Interviewer: The target is a bacterial HPt domain-containing protein, with this sequence: MDFQALADNLGFDLEEFKELVELFVDTGTADLNSVFSAIEEKDADKATKAVHSLKGASGNLGFMEVHQIAKKMEIDARNNRLEEISEPAKLIREKLKAISDQLNG

The starting binder is a nanobody, numbered sequentially along its chain: QVQLQESGGGLVQAGGSLRLSCVASGRSISGWFMVWFRQAPGKERKFVAAIYGSRTHLAESVKGRFTISRDNAKNTVHLQMNSLKPEDTAVYYCHSIGDNGEDQYWGKGTQVTVSS

Here is the predicted structure of the unmutated complex.
Amino acid sequence: MDFQALADNLGFDLEEFKELVELFVDTGTADLNSVFSAIEEKDADKATKAVHSLKGASGNLGFMEVHQIAKKMEIDARNNRLEEISEPAKLIREKLKAISDQLNG
Amino acid sequence: QVQLQESGGGLVQAGGSLRLSCVASGRSISGWFMVWFRQAPGKERKFVAAIYGSRTHLAESVKGRFTISRDNAKNTVHLQMNSLKPEDTAVYYCHSIGDNGEDQYWGKGTQVTVSS
């Protein structure tokens, strides 16, 4: 992914965008931890709220792969299909790690 | 579906303070990634501040002077602006792309004018 292109498209300079991406990775990781906790607790409302937050933040920054995964997860969580969101959550965790690695590279 | 409305702008002397509010209607913005931008006449829009959950980020030019906060009960985000300078003069906009990632929500802006 091209951070400069994403930043330009959204009207951020590159340094501002990278700082927002760092914030996104940190808070997104916390949201994912809440999703896994909600699955263990069988708490669909907690899962929905955490996924909703991921969906919004990823969309705001243009991370559309994460956004689309979270969008489906939110639908499943709202309908109490928590068994359907575990694998998508793991996939988002991998994508957040890739985004984080790119911040450092 | 979501409408954002800024308020709290006005004319203030340098060194003064203003508190901007961005009220959302239509849906709850609890947990949304919310951003303040500003645009001075003839210049490009600039990032000012963002809030996501309990975390905040401020542009370097306003650190130590501005604070961003959220009141979920009132569906509102605030920008507290202290120690205002003439270079803070701009129209301030509240922004989010909500939960779809495909829509952009902008307020109509509120004018802040800081006189010497």
């Amino acid at each position: 992914m091209d951070f400069q292109a994403l930043a330009d498209n959204l009207g951020f300079d590159l340094e501002e965008f990278k700082e927002l991406v760092e914030l996104f990775v940190d808070t997104g990781t916390a949201d994912l931890n809440s999703v896994f906790s909600a699955i263990e607790e069988k708490d669909a409302d907690k899962a929905t709220k955490a996924v909703h937050s991921l969906k919004g933040a990823s969309g705001n920054l243009g991370f559309m792969e994460v956004h689309q995964i979270a969008k489906k997860m939110e639908i499943d969580a709202r309908n109490n299909r928590l068994e359907e969101i575990s694998e998508p959550a793991k996939l988002i965790r991998e994508k957040l790690k890739a985004i984080s690695d790119q911040l450092n590279g | 579906q979501v409408q954002l409305q800024e308020s709290g702008g006005g004319l203030v002397q340098a060194g003064g303070s203003l508190r901007l509010s961005c009220v959302a209607s239509g849906r709850s913005i609890s947990g949304w990634f919310m951003v303040w931008f500003r645009q001075a006449p003839g210049k490009e829009r600039k990032f000012v501040a963002a809030i996501y959950g309990s975390r905040t980020h401020l542009a370097e030019s306003v650190k130590g002077r501005f604070t961003i906060s959220r009141d979920n009960a009132k569906n509102t985000v605030h920008l507290q602006m202290n120690s205002l300078k003439p270079e803070d003069t701009a129209v301030y906009y509240c922004h989010s792309i909500g939960d779809n990632g495909e829509d952009q929500y902008w307020g109509k802006g509120t004018q802040v004018t800081v006189s010497s």

Where does it sit?

Designer: On a mostly helical surface. Target residues F12, L20, L23, A57 and L61 offer nonpolar contact, N60 and S53 offer hydrogen bonds, and E16, E19 and D26 add negative charge. All structures and binding effects here are computed, not measured. Substitutions are always in the binder, and the residues they touch are the target's.

Interviewer: Take R27L in CDR1 with Y52S in CDR2. R27 has no steady contact, while Y52 lies against T27, S53 and A57 and hydrogen-bonds to D31 and S53.

Designer: Predicted binding is about the same. L27 makes no lasting contact either, and S52 touches only L23. The contacts don't explain why losing the tyrosine's bonds costs nothing overall. The starting design remains the current lead.

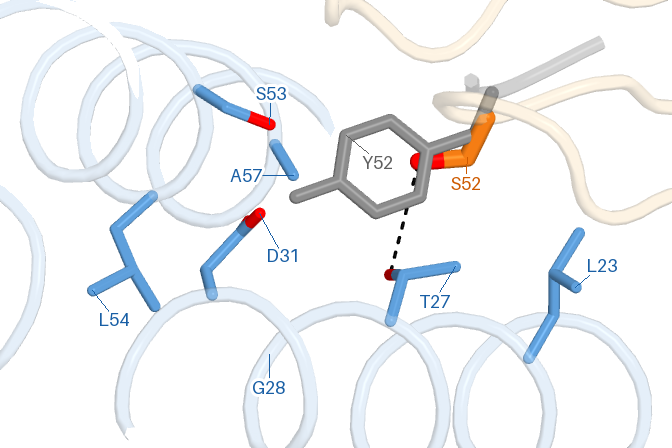
Y52S near target L23, T27, S53 and A57, with the old side chain gray, the new one orange and target residues blue. Dashes in these pictures mark polar contacts in a single prediction; the text goes by what most predictions agree on, which may be fewer bonds.

Interviewer: What about A50P in CDR2 with D99E in CDR3? A50 grazes L20, and D99 forms a salt bridge with the target's K55 but sits near its E74.

Designer: This variant is a better predicted binder and becomes the current lead. The pose shifts, P50 meets L20 and L23, and E99 trades the salt bridge for a backbone hydrogen bond with N60. Added packing or relief from E74's like charge might help, but neither substitution can take the credit alone.

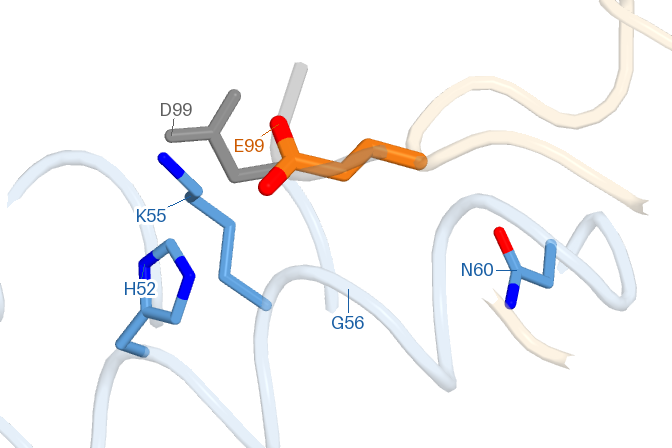
D99E with target H52, K55, G56 and N60.

Interviewer: In CDR1, F33 now rests against L20, L23, N60 and L61. What does F33P do?

Designer: The modelled interaction gets weaker. P33 holds no steady contact, the pose moves, and the binder's I97 loses its hold on F12 and N60. Proline probably cannot fill the space that the aromatic ring occupies.

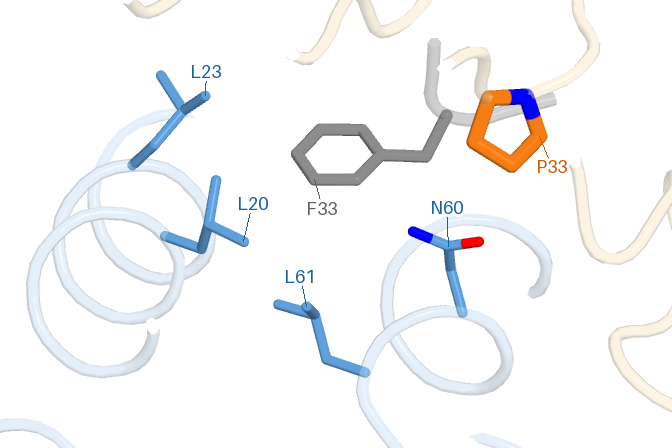
F33P with target L20, L23, N60 and L61.

Interviewer: And Y52H? In the current lead, Y52 hydrogen-bonds to S53 and touches A57.

Designer: That is expected to be a weaker binder. H52 contacts L23, T27 and A57 and bonds to T27, but the bonds to S53 disappear. The shorter ring probably cannot reach where the tyrosine hydroxyl does.

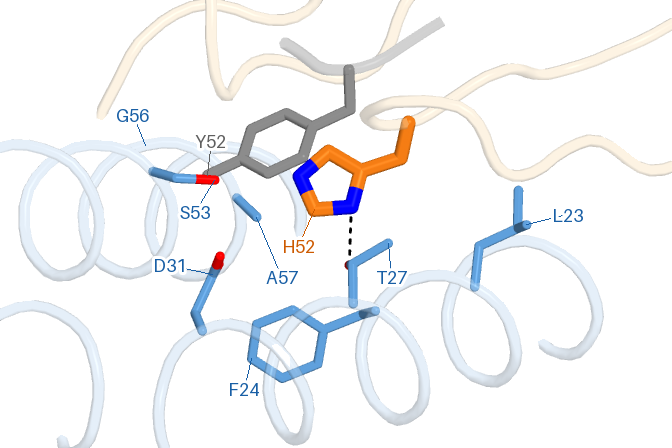
Y52H with target L23, T27, S53 and A57.

Interviewer: Suppose F33E replaces the ring that lies among L20, L23, N60 and L61.

Designer: Predicted binding is much weaker, and the binder has no reliable placement, so new contacts can't be read. Burying a carboxylate among leucines is a likely cause.

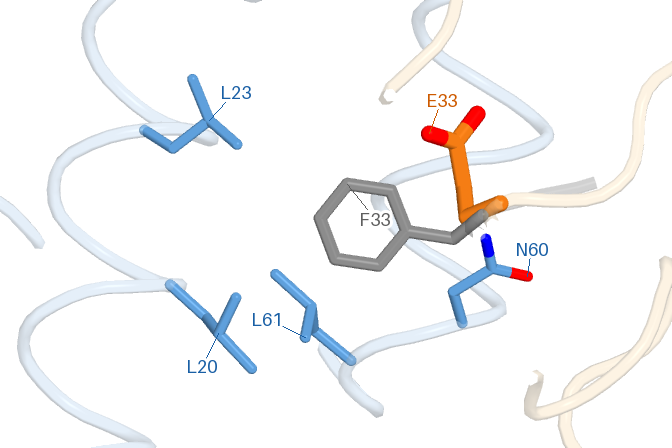
F33E, laid onto the earlier design's pose, with target L20, L23, N60 and L61.

Interviewer: How about I97L with G98V in CDR3? I97 touches F12 and N60, with a backbone bond to N60, and G98 skims G59 and N60.

Designer: The pair makes a far poorer predicted binder, again with an uncertain pose. Leucine branches differently from isoleucine, and valine adds bulk and restricts the backbone. Either could disturb the loop beside N60.

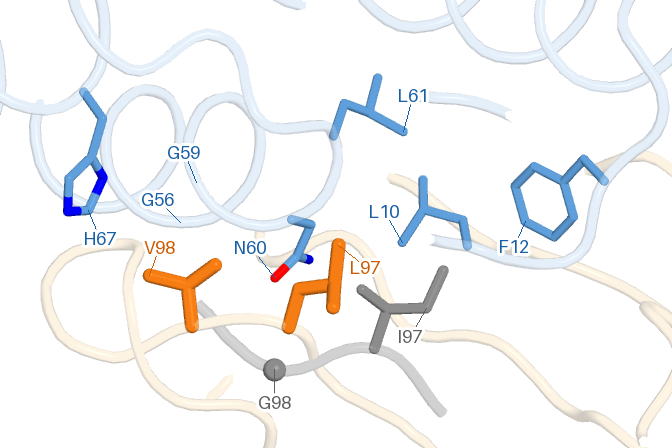
I97L and G98V with target F12, G59, N60 and L61.

Interviewer: Consider F33Y with Y52S, changing both the ring by the leucines and the one bonded to S53.

Designer: The modelled interaction gets weaker. Y33 keeps the old contacts, adds A57 and hydrogen-bonds to the backbone of L20 and F24. S52 touches only L23, so losing S53 and A57 there may outweigh those additions.

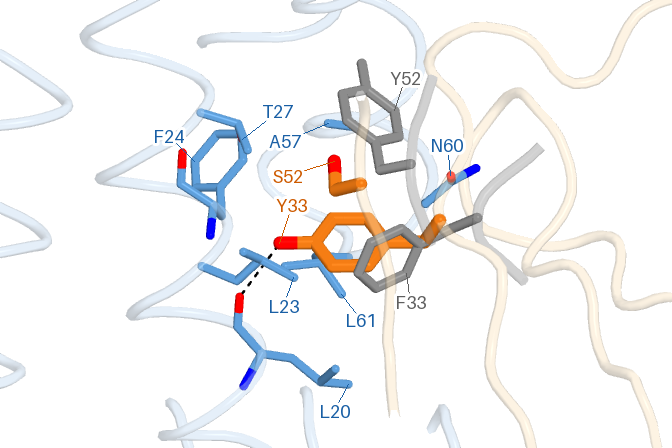
F33Y and Y52S with target L20, L23, F24, A57, N60 and L61.

Interviewer: And F33Y alone, at that same spot among L20, L23, N60 and L61?

Designer: It is a far better predicted binder and becomes the current lead, which points to Y52S as the liability in the previous pair. Y33 lies against L23, A57, N60 and L61. Elsewhere, the binder's G31 bonds to N60, and its framework F37 and R45 engage E16, the latter through a salt bridge. Y33 shows no hydrogen bond here, so the gain may come from how it seats the whole binder.

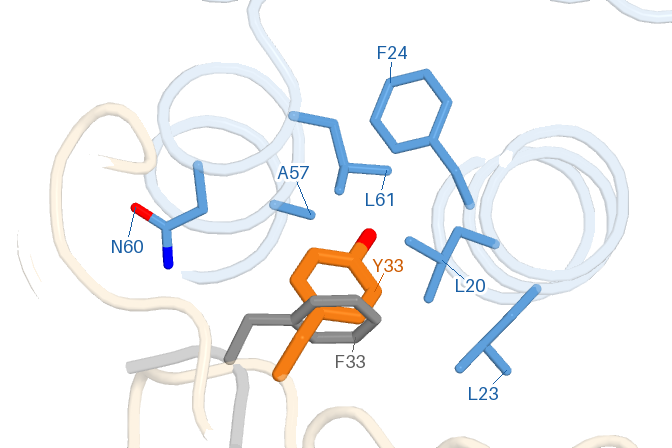
F33Y with target L20, L23, A57, N60 and L61.

Interviewer: What happens with Y52S plus G98T? Y52 now bonds to the backbone of S53 and A57 and covers G56 and A57, while G98 just brushes N60.

Designer: Predicted binding is much weaker. T98 gains a backbone bond to N60, but S52 only grazes the target, and the binder's G31 loses its bond to N60. Tyrosine's reach seems to matter in this pose, though the threonine may share the blame.

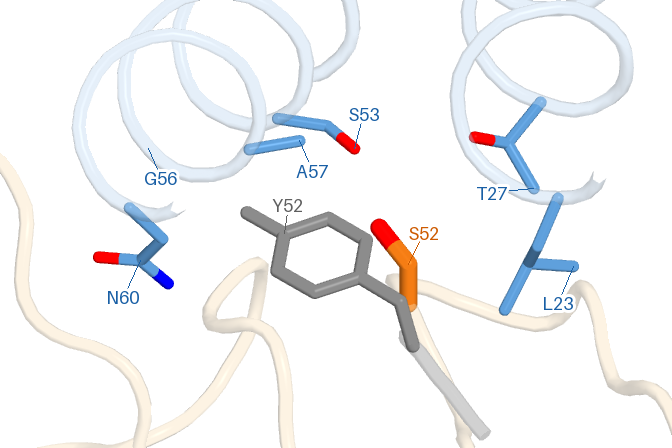
Y52S with target S53, G56, A57 and N60.

Interviewer: Take R55K in CDR2 with N100P in CDR3. R55 has a salt bridge to D26 and touches T27 and A30, and N100 has a backbone bond to N60.

Designer: This variant is expected to be a much weaker binder. The binder's K55 touches D26 and T27 without the salt bridge, and P100 only skims G59 and M64. Proline lacks a backbone NH and stiffens the loop, which may cost the N60 bond, but the two effects can't be separated.

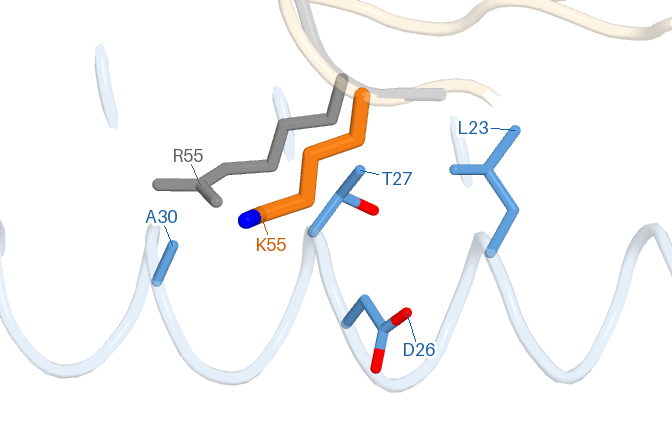
R55K with target L23, D26, T27 and A30.

Interviewer: Further along CDR3, G101 forms a backbone-to-backbone bond with N60. What about G101W?

Designer: It is a poorer predicted binder. W101 reaches N9 and L10, but both it and its neighbour N100 lose their bonds to N60. Glycine probably permits a loop shape that tryptophan cannot adopt.

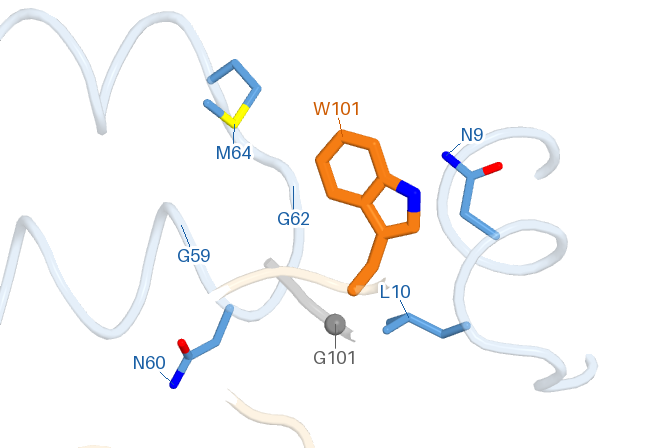
G101W with target N9, L10, G59 and N60.

Interviewer: In CDR2, I51 has only a glancing contact with L23. How does I51R fare?

Designer: The modelled interaction gets much weaker. R51 has the same glancing contact, so the interface explains little. This position usually faces a nanobody's core, where a charge could unsettle the loop carrying Y52.

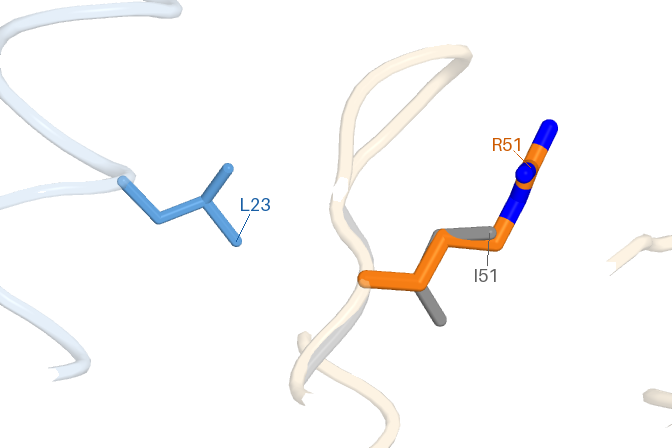
I51R with target L23.

Interviewer: What about Y33W with G98L? Y33 contacts L23, A57, N60 and L61, and G98 lightly touches N60.

Designer: Predicted binding is much weaker, although W33 adds L20, F24 and a bond to the A57 backbone. L98 still only brushes N60, and the binder's R45 loses its bond to the G11 backbone. Either larger side chain might push the binder out of its best fit.

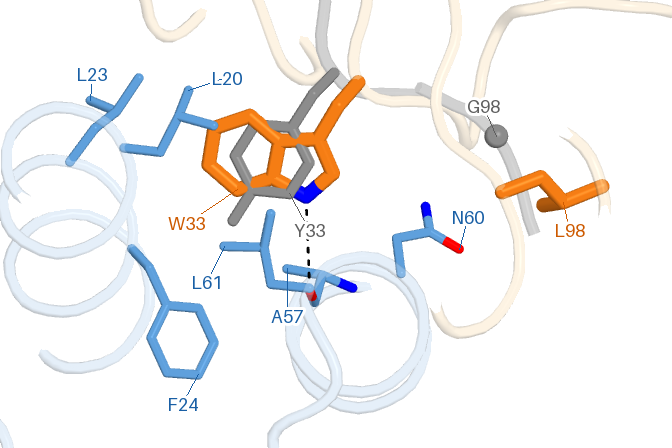
Y33W and G98L with target L20, L23, F24, A57, N60 and L61.

Interviewer: N100 and G101 both make backbone bonds to N60. Suppose they change together, as N100R and G101P.

Designer: That is expected to be a weaker binder. R100 finds no stable partner and P101 merely grazes N9. Both bonds are gone, plausibly because the loop changes shape.

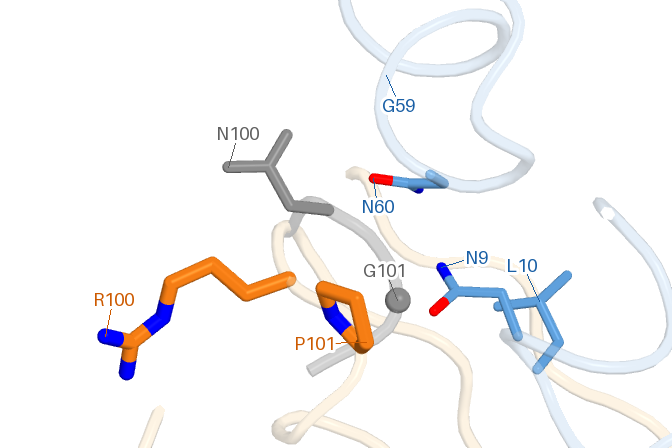
N100R and G101P with target N9, L10, G59 and N60.

Interviewer: And Y33W with R55F? That replaces the tyrosine by L23 and L61, and the arginine paired with D26.

Designer: The result is a far poorer predicted binder. W33 again broadens its contacts, and F55 lies along L23, D26, T27 and A30. But the D26 salt bridge goes, as do the binder's R45 links to G11 and E16. Tryptophan is suspect in both its variants, though it never appears alone.

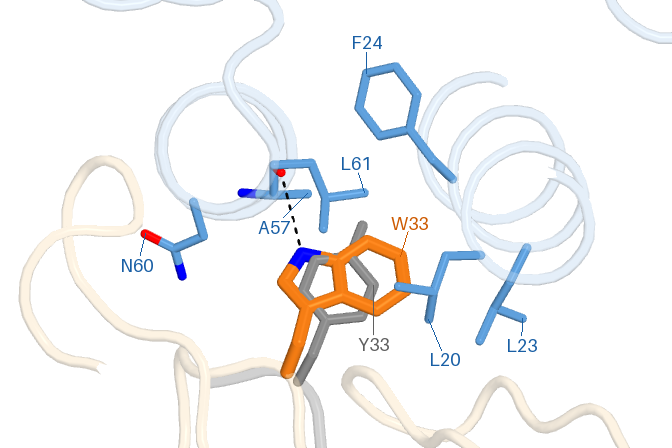
Y33W with target L20, L23, F24, A57, N60 and L61.

Interviewer: Consider W32D in CDR1 with R55G. W32 scarcely meets N60, while R55 contacts D26, T27 and A30.

Designer: Predicted binding is stronger, and this becomes the current lead. D32 scarcely meets N60 either, and G55 only skims L23 and T27, so the contacts don't explain the gain. Glycine may ease the CDR2 turn, or removing tryptophan may help CDR1. In this combination, the D26 salt bridge is dispensable.

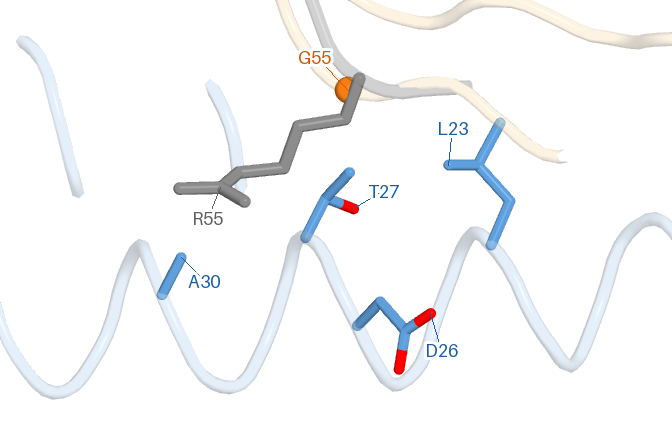
R55G with target L23, D26, T27 and A30.

Interviewer: What about G55T with H57R in CDR2? G55 has those light contacts, and H57 bonds to E19 and lies against E19, E22 and L23.

Designer: The modelled interaction gets weaker. T55 touches L23, and R57 keeps E22 and L23 but swaps E19 for a salt bridge with D26. Losing the E19 bond or glycine's flexibility could be responsible.

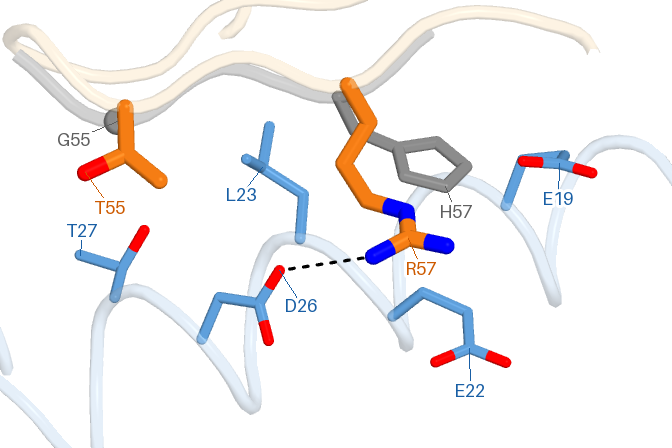
G55T and H57R with target E19, E22, L23, D26 and T27.

Interviewer: P50 sits against L20 and L23. What does P50A, restoring the original residue, do?

Designer: It gives a better predicted binder, which becomes the current lead. A50 only grazes those leucines, but the binder's Y52 gains contact with L23, its I97 with N60 and its Q104 with L10. Alanine may let the neighbours settle. That hints that D99E drove the earlier joint gain, though the background has changed since.

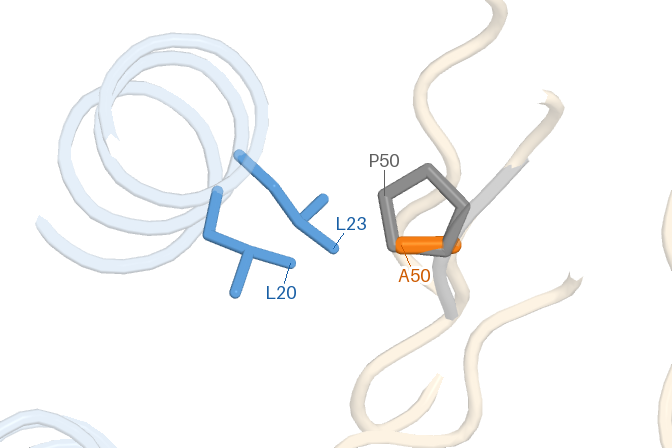
P50A with target L20 and L23.

Interviewer: And G53E in CDR2, where the glycine has no steady contact?

Designer: Predicted binding is essentially unchanged. E53 touches and hydrogen-bonds to the target's S53, perhaps gaining only enough to offset lost water contacts or flexibility. It isn't carried forward.

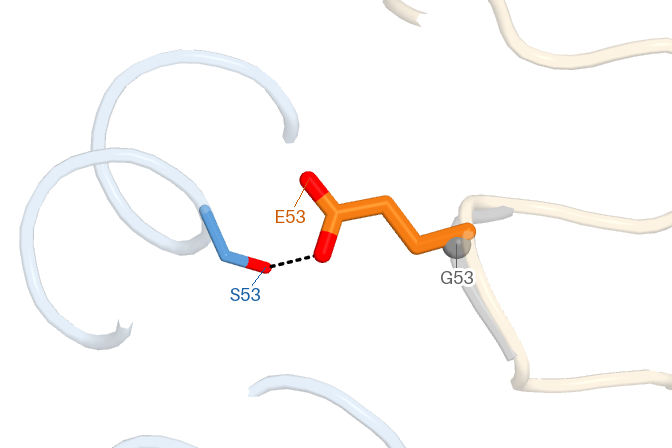
G53E with target S53.

Interviewer: Which design is best overall?

Designer: The one carrying W32D, F33Y, R55G and D99E, with alanine back at 50. It is a far better predicted binder than the start, with a confidently modelled interface: QVQLQESGGGLVQAGGSLRLSCVASGRSISGDYMVWFRQAPGKERKFVAAIYGSGTHLAESVKGRFTISRDNAKNTVHLQMNSLKPEDTAVYYCHSIGENGEDQYWGKGTQVTVSS

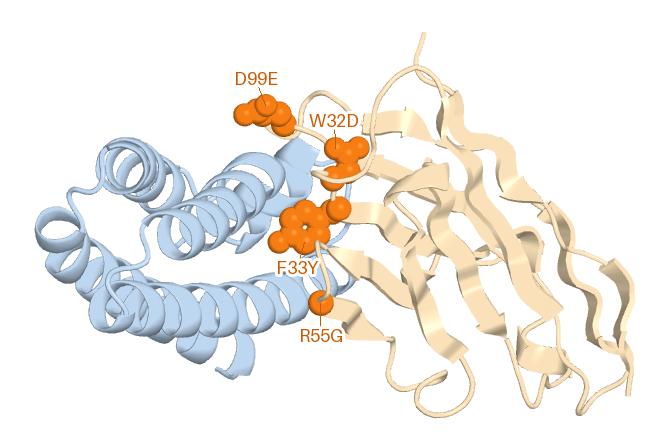
The whole final complex, target pale blue and binder pale orange, with side chains that differ from the start as orange spheres.

Interviewer: So what does this target want from a binder?

Designer: The predictions favor two tyrosines: one at 33 against the target's L23, A57, N60 and L61, and one at 52 reaching the backbone of its S53 and A57. They favor keeping H57 by the target's E19, I97 by its F12 and N60, and the framework's F37 and R45 by its E16. The target's N60 repeatedly bonds to the binder's backbone, so loop shape seems important.

Small residues suit binder positions 50, 55, 98 and 101, although the evidence at 55 and 98 comes only from paired substitutions, as does that for D32 and E99. The predictions argue against proline or negative charge at 33, shorter side chains at 52, arginine at 51 and bulk or proline at 101, and they cast doubt on tryptophan at 33. An added contact is no guarantee of stronger predicted binding, especially when existing ones are lost to make it.